The target is dihydroneopterin aldolase from candidate division MSBL1.

Target sequence: MPKNPQEDPAKEHFDSNTTDRERAIFEGAITLGAIYHQFVGAPIHDPKVLERAMEKTATAQPFTESAEVKITSDSGKKEPPYEYPELTGKMLEIGILAKYGEAQVELGMQYVPELDYPLMFIKTLNP

Starting binder sequence: GNEEEKKIKAAIYIQWIKGFQAAINRLENNDDGDHSDTDEEKQEIIKALKLVKQIWINKLIKLLQ

In silico complex, binder last:
């Protein structure tokens, strides 16, 4: 996985004024949005296994250093005639650590009850 | 229009399917850099990834019909 701007073949497609911080935010946000939409609606056979599957999918993306996923739900449903619960945004807390050059950024997602919304946000910028 | 929307969706689904496959490949090749999972846990994670990958493949097939 590329970690440095010098080893990034896609760099030429970005505006030359793009900072490492801006690039790290961009990559982290894409990763966060993608895994959210890729996995919401998936059957939950085992929440802990699904957490790891989401984390592995996230870290397979360029410049995503690590991911932490927490699913608050019941374990999977029993065998037929019962159905497994499906993953929803209300169940999710996600942290994505993205790095580009010297920049490190943490993107987060959590359900915010007062907004009734699975909010995605910038959690930490370094530097 | 509707035809342009289908092209955009298909491209997105294909990218997600590739992402799932990349994660599966890294686990199968022990290339993910994370050694905290046991072999049994790793196989369950791969199984979950394959399930979600198949869900999106089915959606792609339906979209292109």
């Amino acid at each position: 996985m590329p970690k440095n701007p010098q080893e990034d073949p896609a760099k030429e497609h970005f505006d030359s004024n793009t900072t490492d911080r801006e690039r790290a935010i961009f990559e982290g946000a894409i990763t966060l949005g993608a895994i959210y939409h890729q996995f919401v609606g998936a059957p939950i056979h085992d929440p802990k296994v699904l957490e790891r599957a989401m984390e592995k999918t996230a870290t397979a993306q360029p410049f995503t250093e690590s991911a932490e996923v927490k699913i608050t739900s019941d374990s999977g449903k029993k065998e037929p005639p019962y159905e497994y619960p499906e993953l929803t945004g209300k169940m999710l807390e996600i942290g994505i650590l993205a790095k580009y050059g010297e920049a490190q950024v943490e993107l987060g997602m959590q359900y915010v009850p007062e907004l009734d919304y699975p909010l995605m946000f910038i959690k930490t910028l370094n530097p | 229009g509707n035809e342009e929307e289908k092209k955009i969706k298909a491209a997105i689904y294909i990218q997600w399917i590739k992402g799932f496959q990349a994660a599966i490949n890294r686990l199968e090749n022990n290339d993910d850099g994370d050694h905290s999972d046991t072999d049994e846990e790793k196989q369950e994670i791969i199984k979950a990834l394959k399930l979600v990958k198949q869900i999106w493949i089915n959606k792609l097939i339906k979209l292109l019909q």

All structures and binding outcomes here are computed predictions, not measurements.

## Trial 1

Q: If I change the binder's aspartate 32 to glutamate and serine 36 to methionine, does binding go up or down?

A: It is predicted to drop. In the binder's loop, Asp32 forms a salt bridge with target Lys56, which the longer Glu32 only grazes, so charge alone seems insufficient. Met36 also loses serine's faint contact with target Arg52. Only improvements are carried forward, so the start remains the working design.

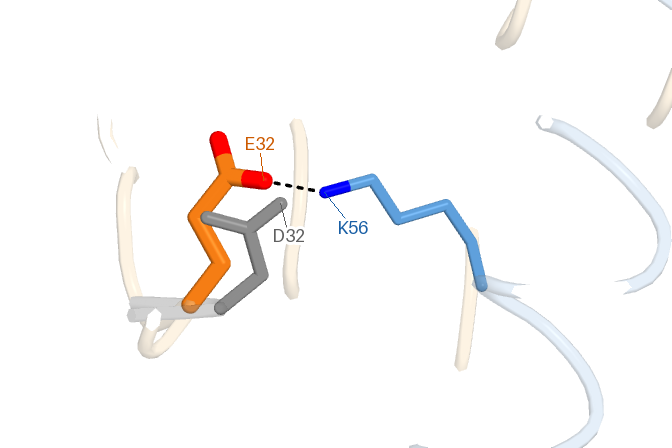
Aspartate 32 to glutamate beside target Lys56, with the old side chain gray, the new one orange and the target blue. The close-ups each come from a single predicted structure, whose polar contacts are dashed; a bond that most other predictions lack is treated as absent in the text.

## Trial 2

Q: Should I worry about changing alanine 23 to methionine and tryptophan 56 to threonine?

A: Yes, predicted binding worsens greatly, with no reliable bound arrangement. Ala23, in the binder's first helix, lies against target Lys56, Thr57 and Ala60, where methionine may not fit. Replacing Trp56 also removes a hydrogen bond to the backbone of target Gln38.

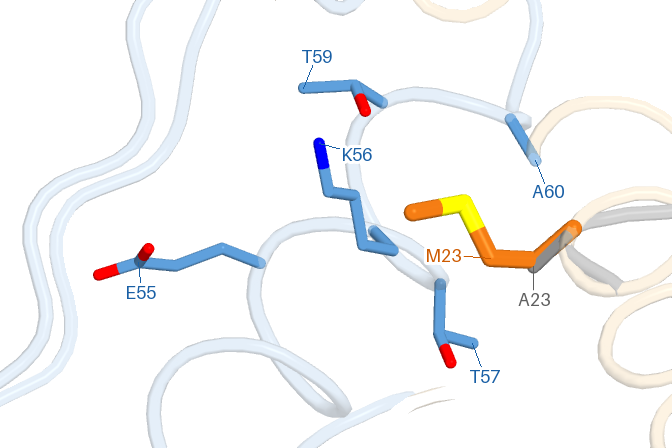
Alanine 23 to methionine, overlaid on the earlier pose near target Lys56, Thr57 and Ala60.

## Trial 3

Q: Is a variant with glycine 19 to aspartate and aspartate 39 to proline likely to gain or lose affinity?

A: A large gain is predicted. Gly19 has no stable partner, whereas Asp19 reaches from the first helix to hydrogen-bond with target Gln38. Position 39 stays off the interface, though proline may help start the second helix. Either edit could contribute, and both enter the working design.

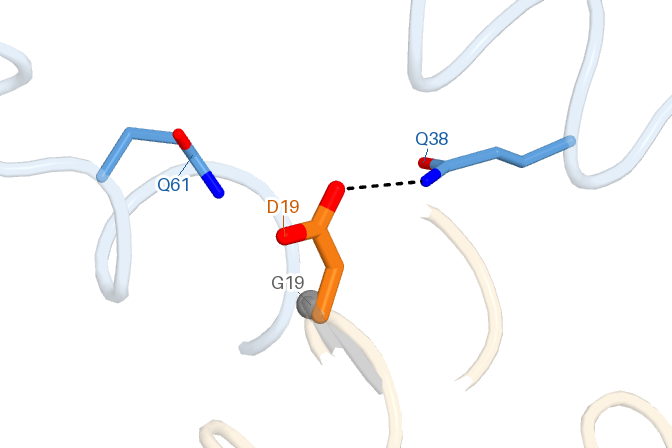
Glycine 19 to aspartate, with target Gln38 and Gln61.

## Trial 4

Q: I'm thinking about tryptophan 16 to serine and tryptophan 56 to glutamine. Worth it?

A: Not for binding, as little change is expected. Ser16 keeps contact with target Gln38 but loses target His37, and Gln56 gives up the backbone hydrogen bond to target Gln38. Neither large ring appears essential.

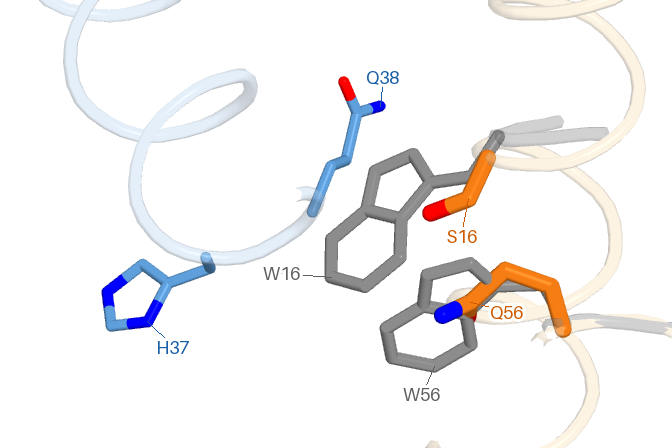
Tryptophan 16 to serine and tryptophan 56 to glutamine, with target His37 and Gln38.

## Trial 5

Q: With leucine 27 to tyrosine and aspartate 37 to valine, would the complex be more or less stable?

A: Much less stable in the prediction, which finds no convincing fit. Leu27 rests against target Lys56, and the loop's Asp37 pairs with target Arg52 and Lys56. Valine cannot form those salt bridges, and tyrosine may crowd the site.

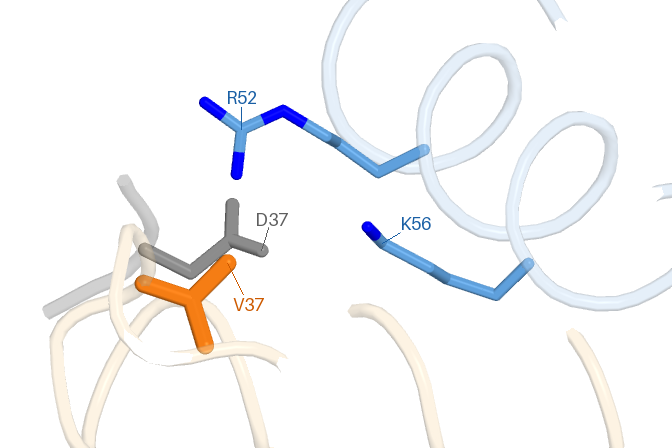
Aspartate 37 to valine, with target Arg52 and Lys56.

## Trial 6

Q: If I introduce alanine 22 to leucine and valine 52 to phenylalanine, which way does binding go?

A: It is predicted to rise. Leu22 reaches target Ala60, which the shorter alanine does not. On the second helix, Phe52 keeps valine's contact with target Phe39 and adds target Ala42 and Leu50. Extra hydrophobic packing at either position may explain the gain, and both edits are kept.

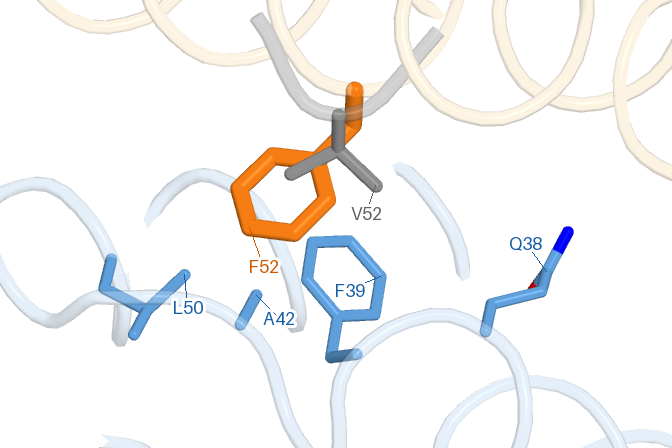
Valine 52 to phenylalanine, with target Phe39, Ala42 and Leu50.

## Trial 7

Q: Is there reason to worry about tryptophan 16 to aspartate with isoleucine 45 to phenylalanine?

A: Yes, computed binding is far weaker, and the binder's placement becomes uncertain. Ile45, on the second helix, nestles against target Arg52, Ala53 and Lys56, where a rigid ring may fit poorly. Asp16 also replaces aromatic packing against target His37 and Gln38 with a charge.

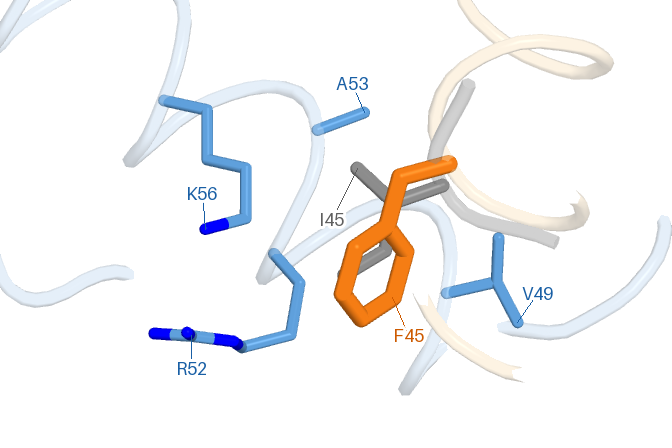
Isoleucine 45 to phenylalanine, with target Val49, Arg52, Ala53 and Lys56.

## Trial 8

Q: Would tryptophan 16 to phenylalanine with glycine 33 to asparagine gain or lose affinity?

A: Likely neither, as predicted affinity holds. Phe16 covers target His37 and Gln38 as tryptophan does, and loop position 33 has no lasting target contact either way.

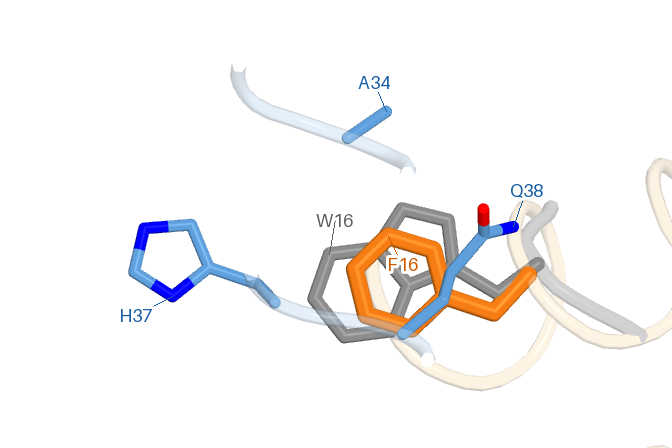
Tryptophan 16 to phenylalanine, with target Ala34, His37 and Gln38.

## Trial 9

Q: Are leucine 22 to phenylalanine and leucine 27 to valine worth making?

A: Probably not, since binding is predicted to fall. Phe22 retains target Ala60 and adds target Met1, while Val27 still meets target Lys56. These contacts do not explain the decline.

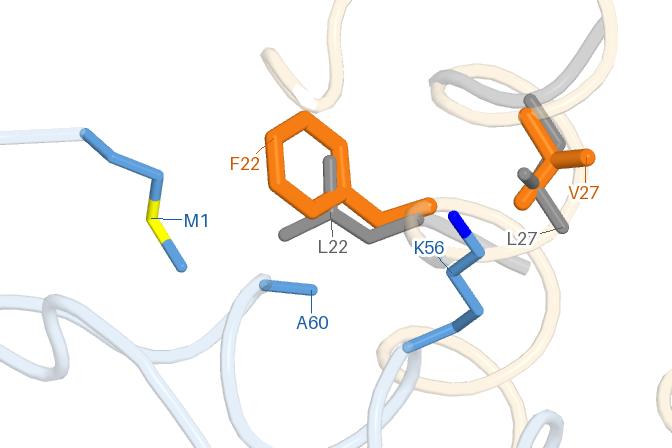
Leucine 22 to phenylalanine and leucine 27 to valine, with target Met1, Lys56 and Ala60.

## Trial 10

Q: Would leucine 22 to valine and isoleucine 45 to phenylalanine make the complex more or less stable?

A: Far less stable, by prediction. The shorter Val22 scarcely reaches target Ala60. Phe45 keeps target Arg52 and Lys56 but trades target Ala53 for Val49. Both positions stay hydrophobic, which suggests that reach or shape matters.

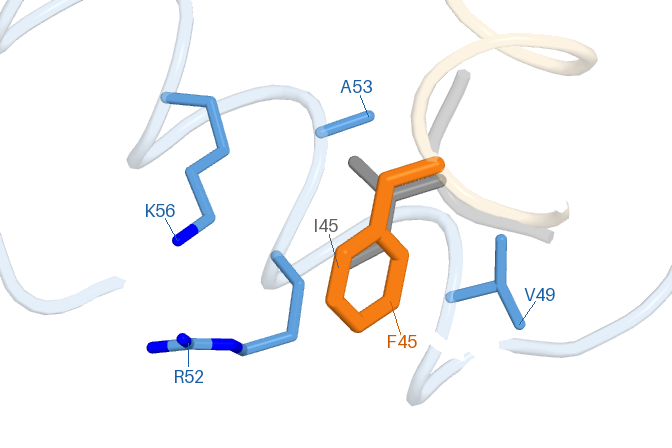
Isoleucine 45 to phenylalanine among target Val49, Arg52, Ala53 and Lys56.

## Trial 11

Q: If I introduce leucine 49 to phenylalanine and phenylalanine 52 to glutamine, does binding rise or fall?

A: Predicted binding falls sharply. Phe49 keeps target Ala53 and adds target Phe39, while Gln52 loses target Leu50 but hydrogen-bonds to the backbone of target Gln38. Elsewhere, binder Asp19, Leu22 and Arg26 lose contacts with target Gln61, Ala60 and Thr59, respectively. These second-helix edits may therefore shift the first helix.

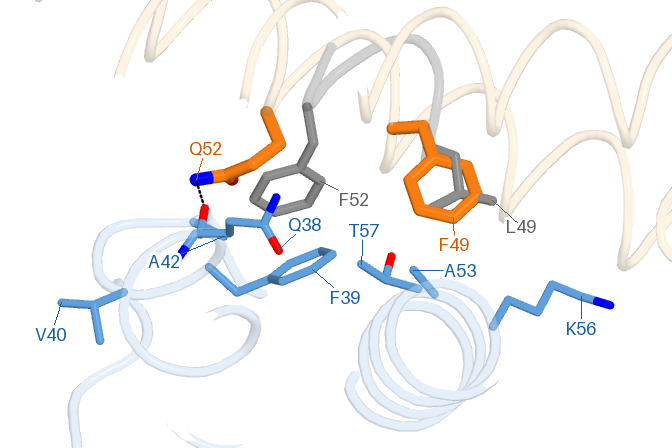
Leucine 49 to phenylalanine and phenylalanine 52 to glutamine, with target Gln38, Phe39, Ala42 and Ala53.

## Trial 12

Q: Should I worry about changing asparagine 25 to serine and phenylalanine 52 to valine?

A: No, binding is predicted to improve. Val52 keeps only target Phe39, and position 25 has no stable target contact before or after. Binder Phe20 gains packing against target Thr57, while Asp19 loses its hydrogen bond to target Gln61. The smaller valine may let the helices settle differently, hinting that Leu22 drives the gain in trial 6. Both edits join the working design.

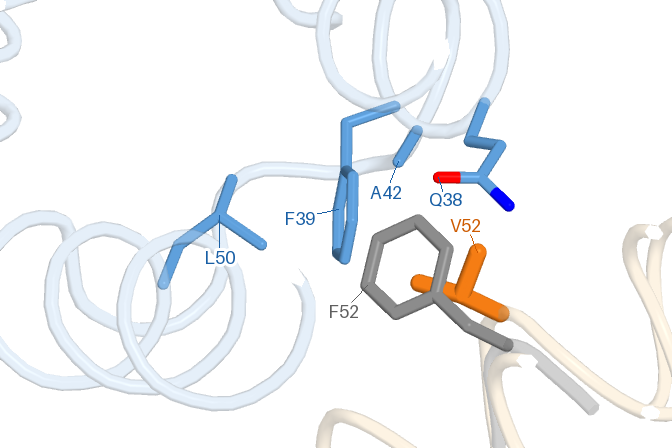
Phenylalanine 52 to valine, with target Phe39, Ala42 and Leu50.

## Trial 13

Q: Is aspartate 19 to glutamate with aspartate 34 to glutamate likely to gain or lose affinity?

A: A loss is predicted. Glu19 keeps the hydrogen bond to target Gln38 and also leans on target Gln61. In the loop, Glu34 still pairs with target Arg52, but the salt bridge to target Lys56 gives way to simple packing. The extra length may misplace the charge.

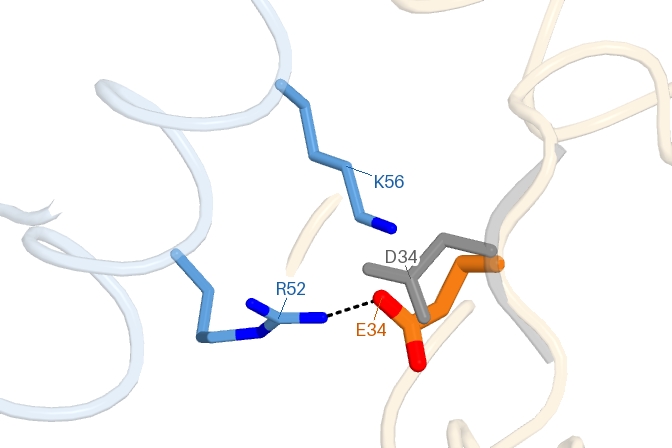
Aspartate 34 to glutamate, with target Arg52 and Lys56.

## Trial 14

Q: I'm considering aspartate 19 to phenylalanine and glutamate 44 to lysine. Worth it?

A: Probably not, as a large drop is predicted. Phe19 cannot make aspartate's hydrogen bond to target Gln38. Lys44 still touches target Val49, but its positive charge may be unwelcome near target Arg52.

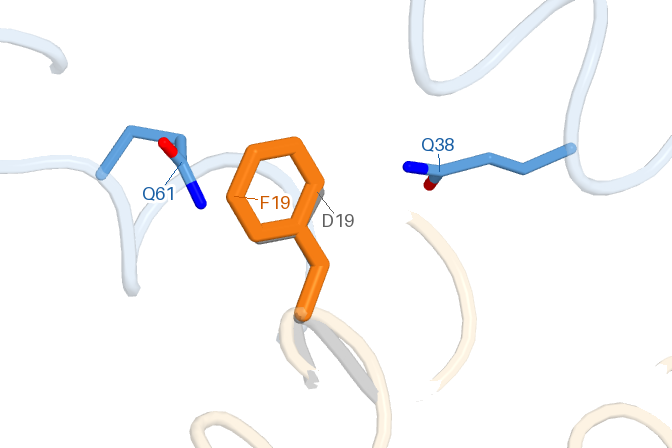
Aspartate 19 to phenylalanine, with target Gln38 and Gln61.

## Trial 15

Q: With tryptophan 16 to phenylalanine and asparagine 58 to aspartate, would the complex be more or less stable?

A: About equally stable, as modelled. Phe16 again preserves the packing against target His37 and Gln38, and position 58 on the second helix stays clear of the target.

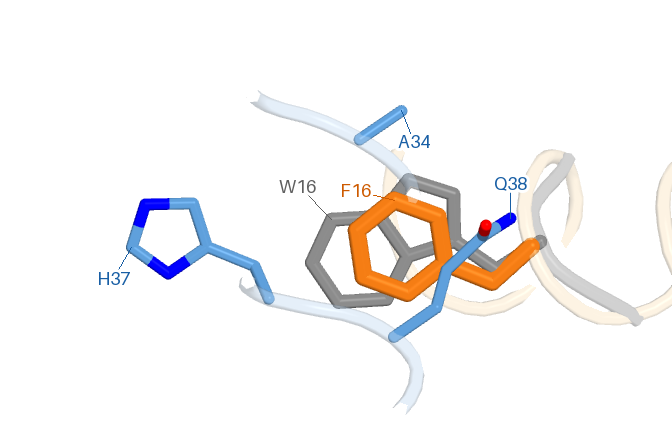
Tryptophan 16 to phenylalanine beside target Ala34, His37 and Gln38.

## Trial 16

Q: If I introduce aspartate 19 to tyrosine and aspartate 34 to tyrosine, does binding go up or down?

A: Predicted binding drops steeply, and no dependable complex emerges. Asp19 hydrogen-bonds to target Gln38, and Asp34 forms salt bridges with target Arg52 and Lys56. Bulky, neutral rings are probably poor substitutes for these compact acids.

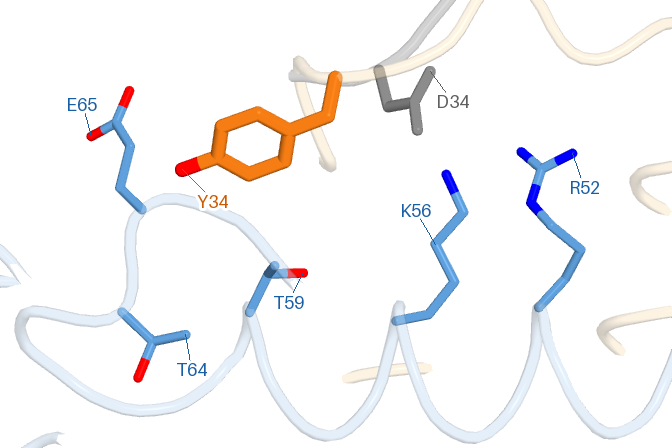
Aspartate 34 to tyrosine, with target residues including Arg52 and Lys56.

## Trial 17

Q: Is there reason to worry about tryptophan 16 to leucine with isoleucine 45 to glutamate?

A: Yes, binding is predicted to worsen greatly, with no trustworthy placement. Ile45 packs against target Arg52, Ala53 and Lys56, and burying glutamate there may be costly despite the nearby positive charges. Leu16 removes the ring beside target His37 and Gln38, but that position tolerates serine, making Glu45 the likelier cause.

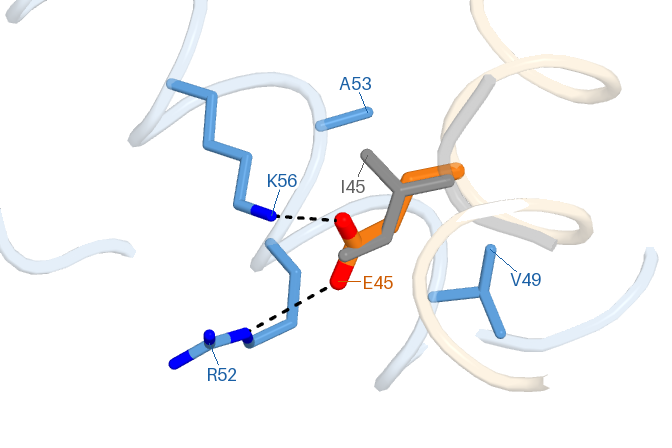
Isoleucine 45 to glutamate, with target Val49, Arg52, Ala53 and Lys56.

## The best design

The design from trial 12 ranks best, with predicted binding far better than the start's. It carries glycine 19 to aspartate, alanine 22 to leucine, asparagine 25 to serine and aspartate 39 to proline.

Final binder sequence: GNEEEKKIKAAIYIQWIKDFQLAISRLENNDDGDHSDTPEEKQEIIKALKLVKQIWINKLIKLLQ

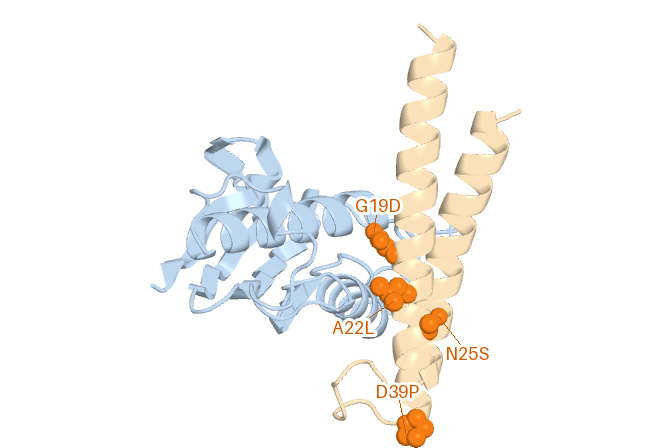
The final complex, with the target pale blue, the binder pale orange and side chains that differ from the start as orange spheres.

## What this target wants

The predictions favor short acidic side chains at binder positions 32, 34 and 37, facing the target's Arg52 and Lys56, and at position 19, facing target Gln38. They also favor medium-sized hydrophobic residues: binder Leu22 on target Ala60, Leu27 on target Lys56, Ile45 and Leu49 on target Ala53, and Val52 on target Phe39. Binder Phe20 adds aromatic packing and Arg26 a hydrogen bond to the target's backbone, though neither is varied. Binder position 16 tolerates phenylalanine or serine.

The predictions disfavor variants that lengthen or neutralize those aspartates, put a ring or charge at binder position 45, or add bulk at 23 or 49. Because every trial pairs two edits, these single-position preferences remain inferences.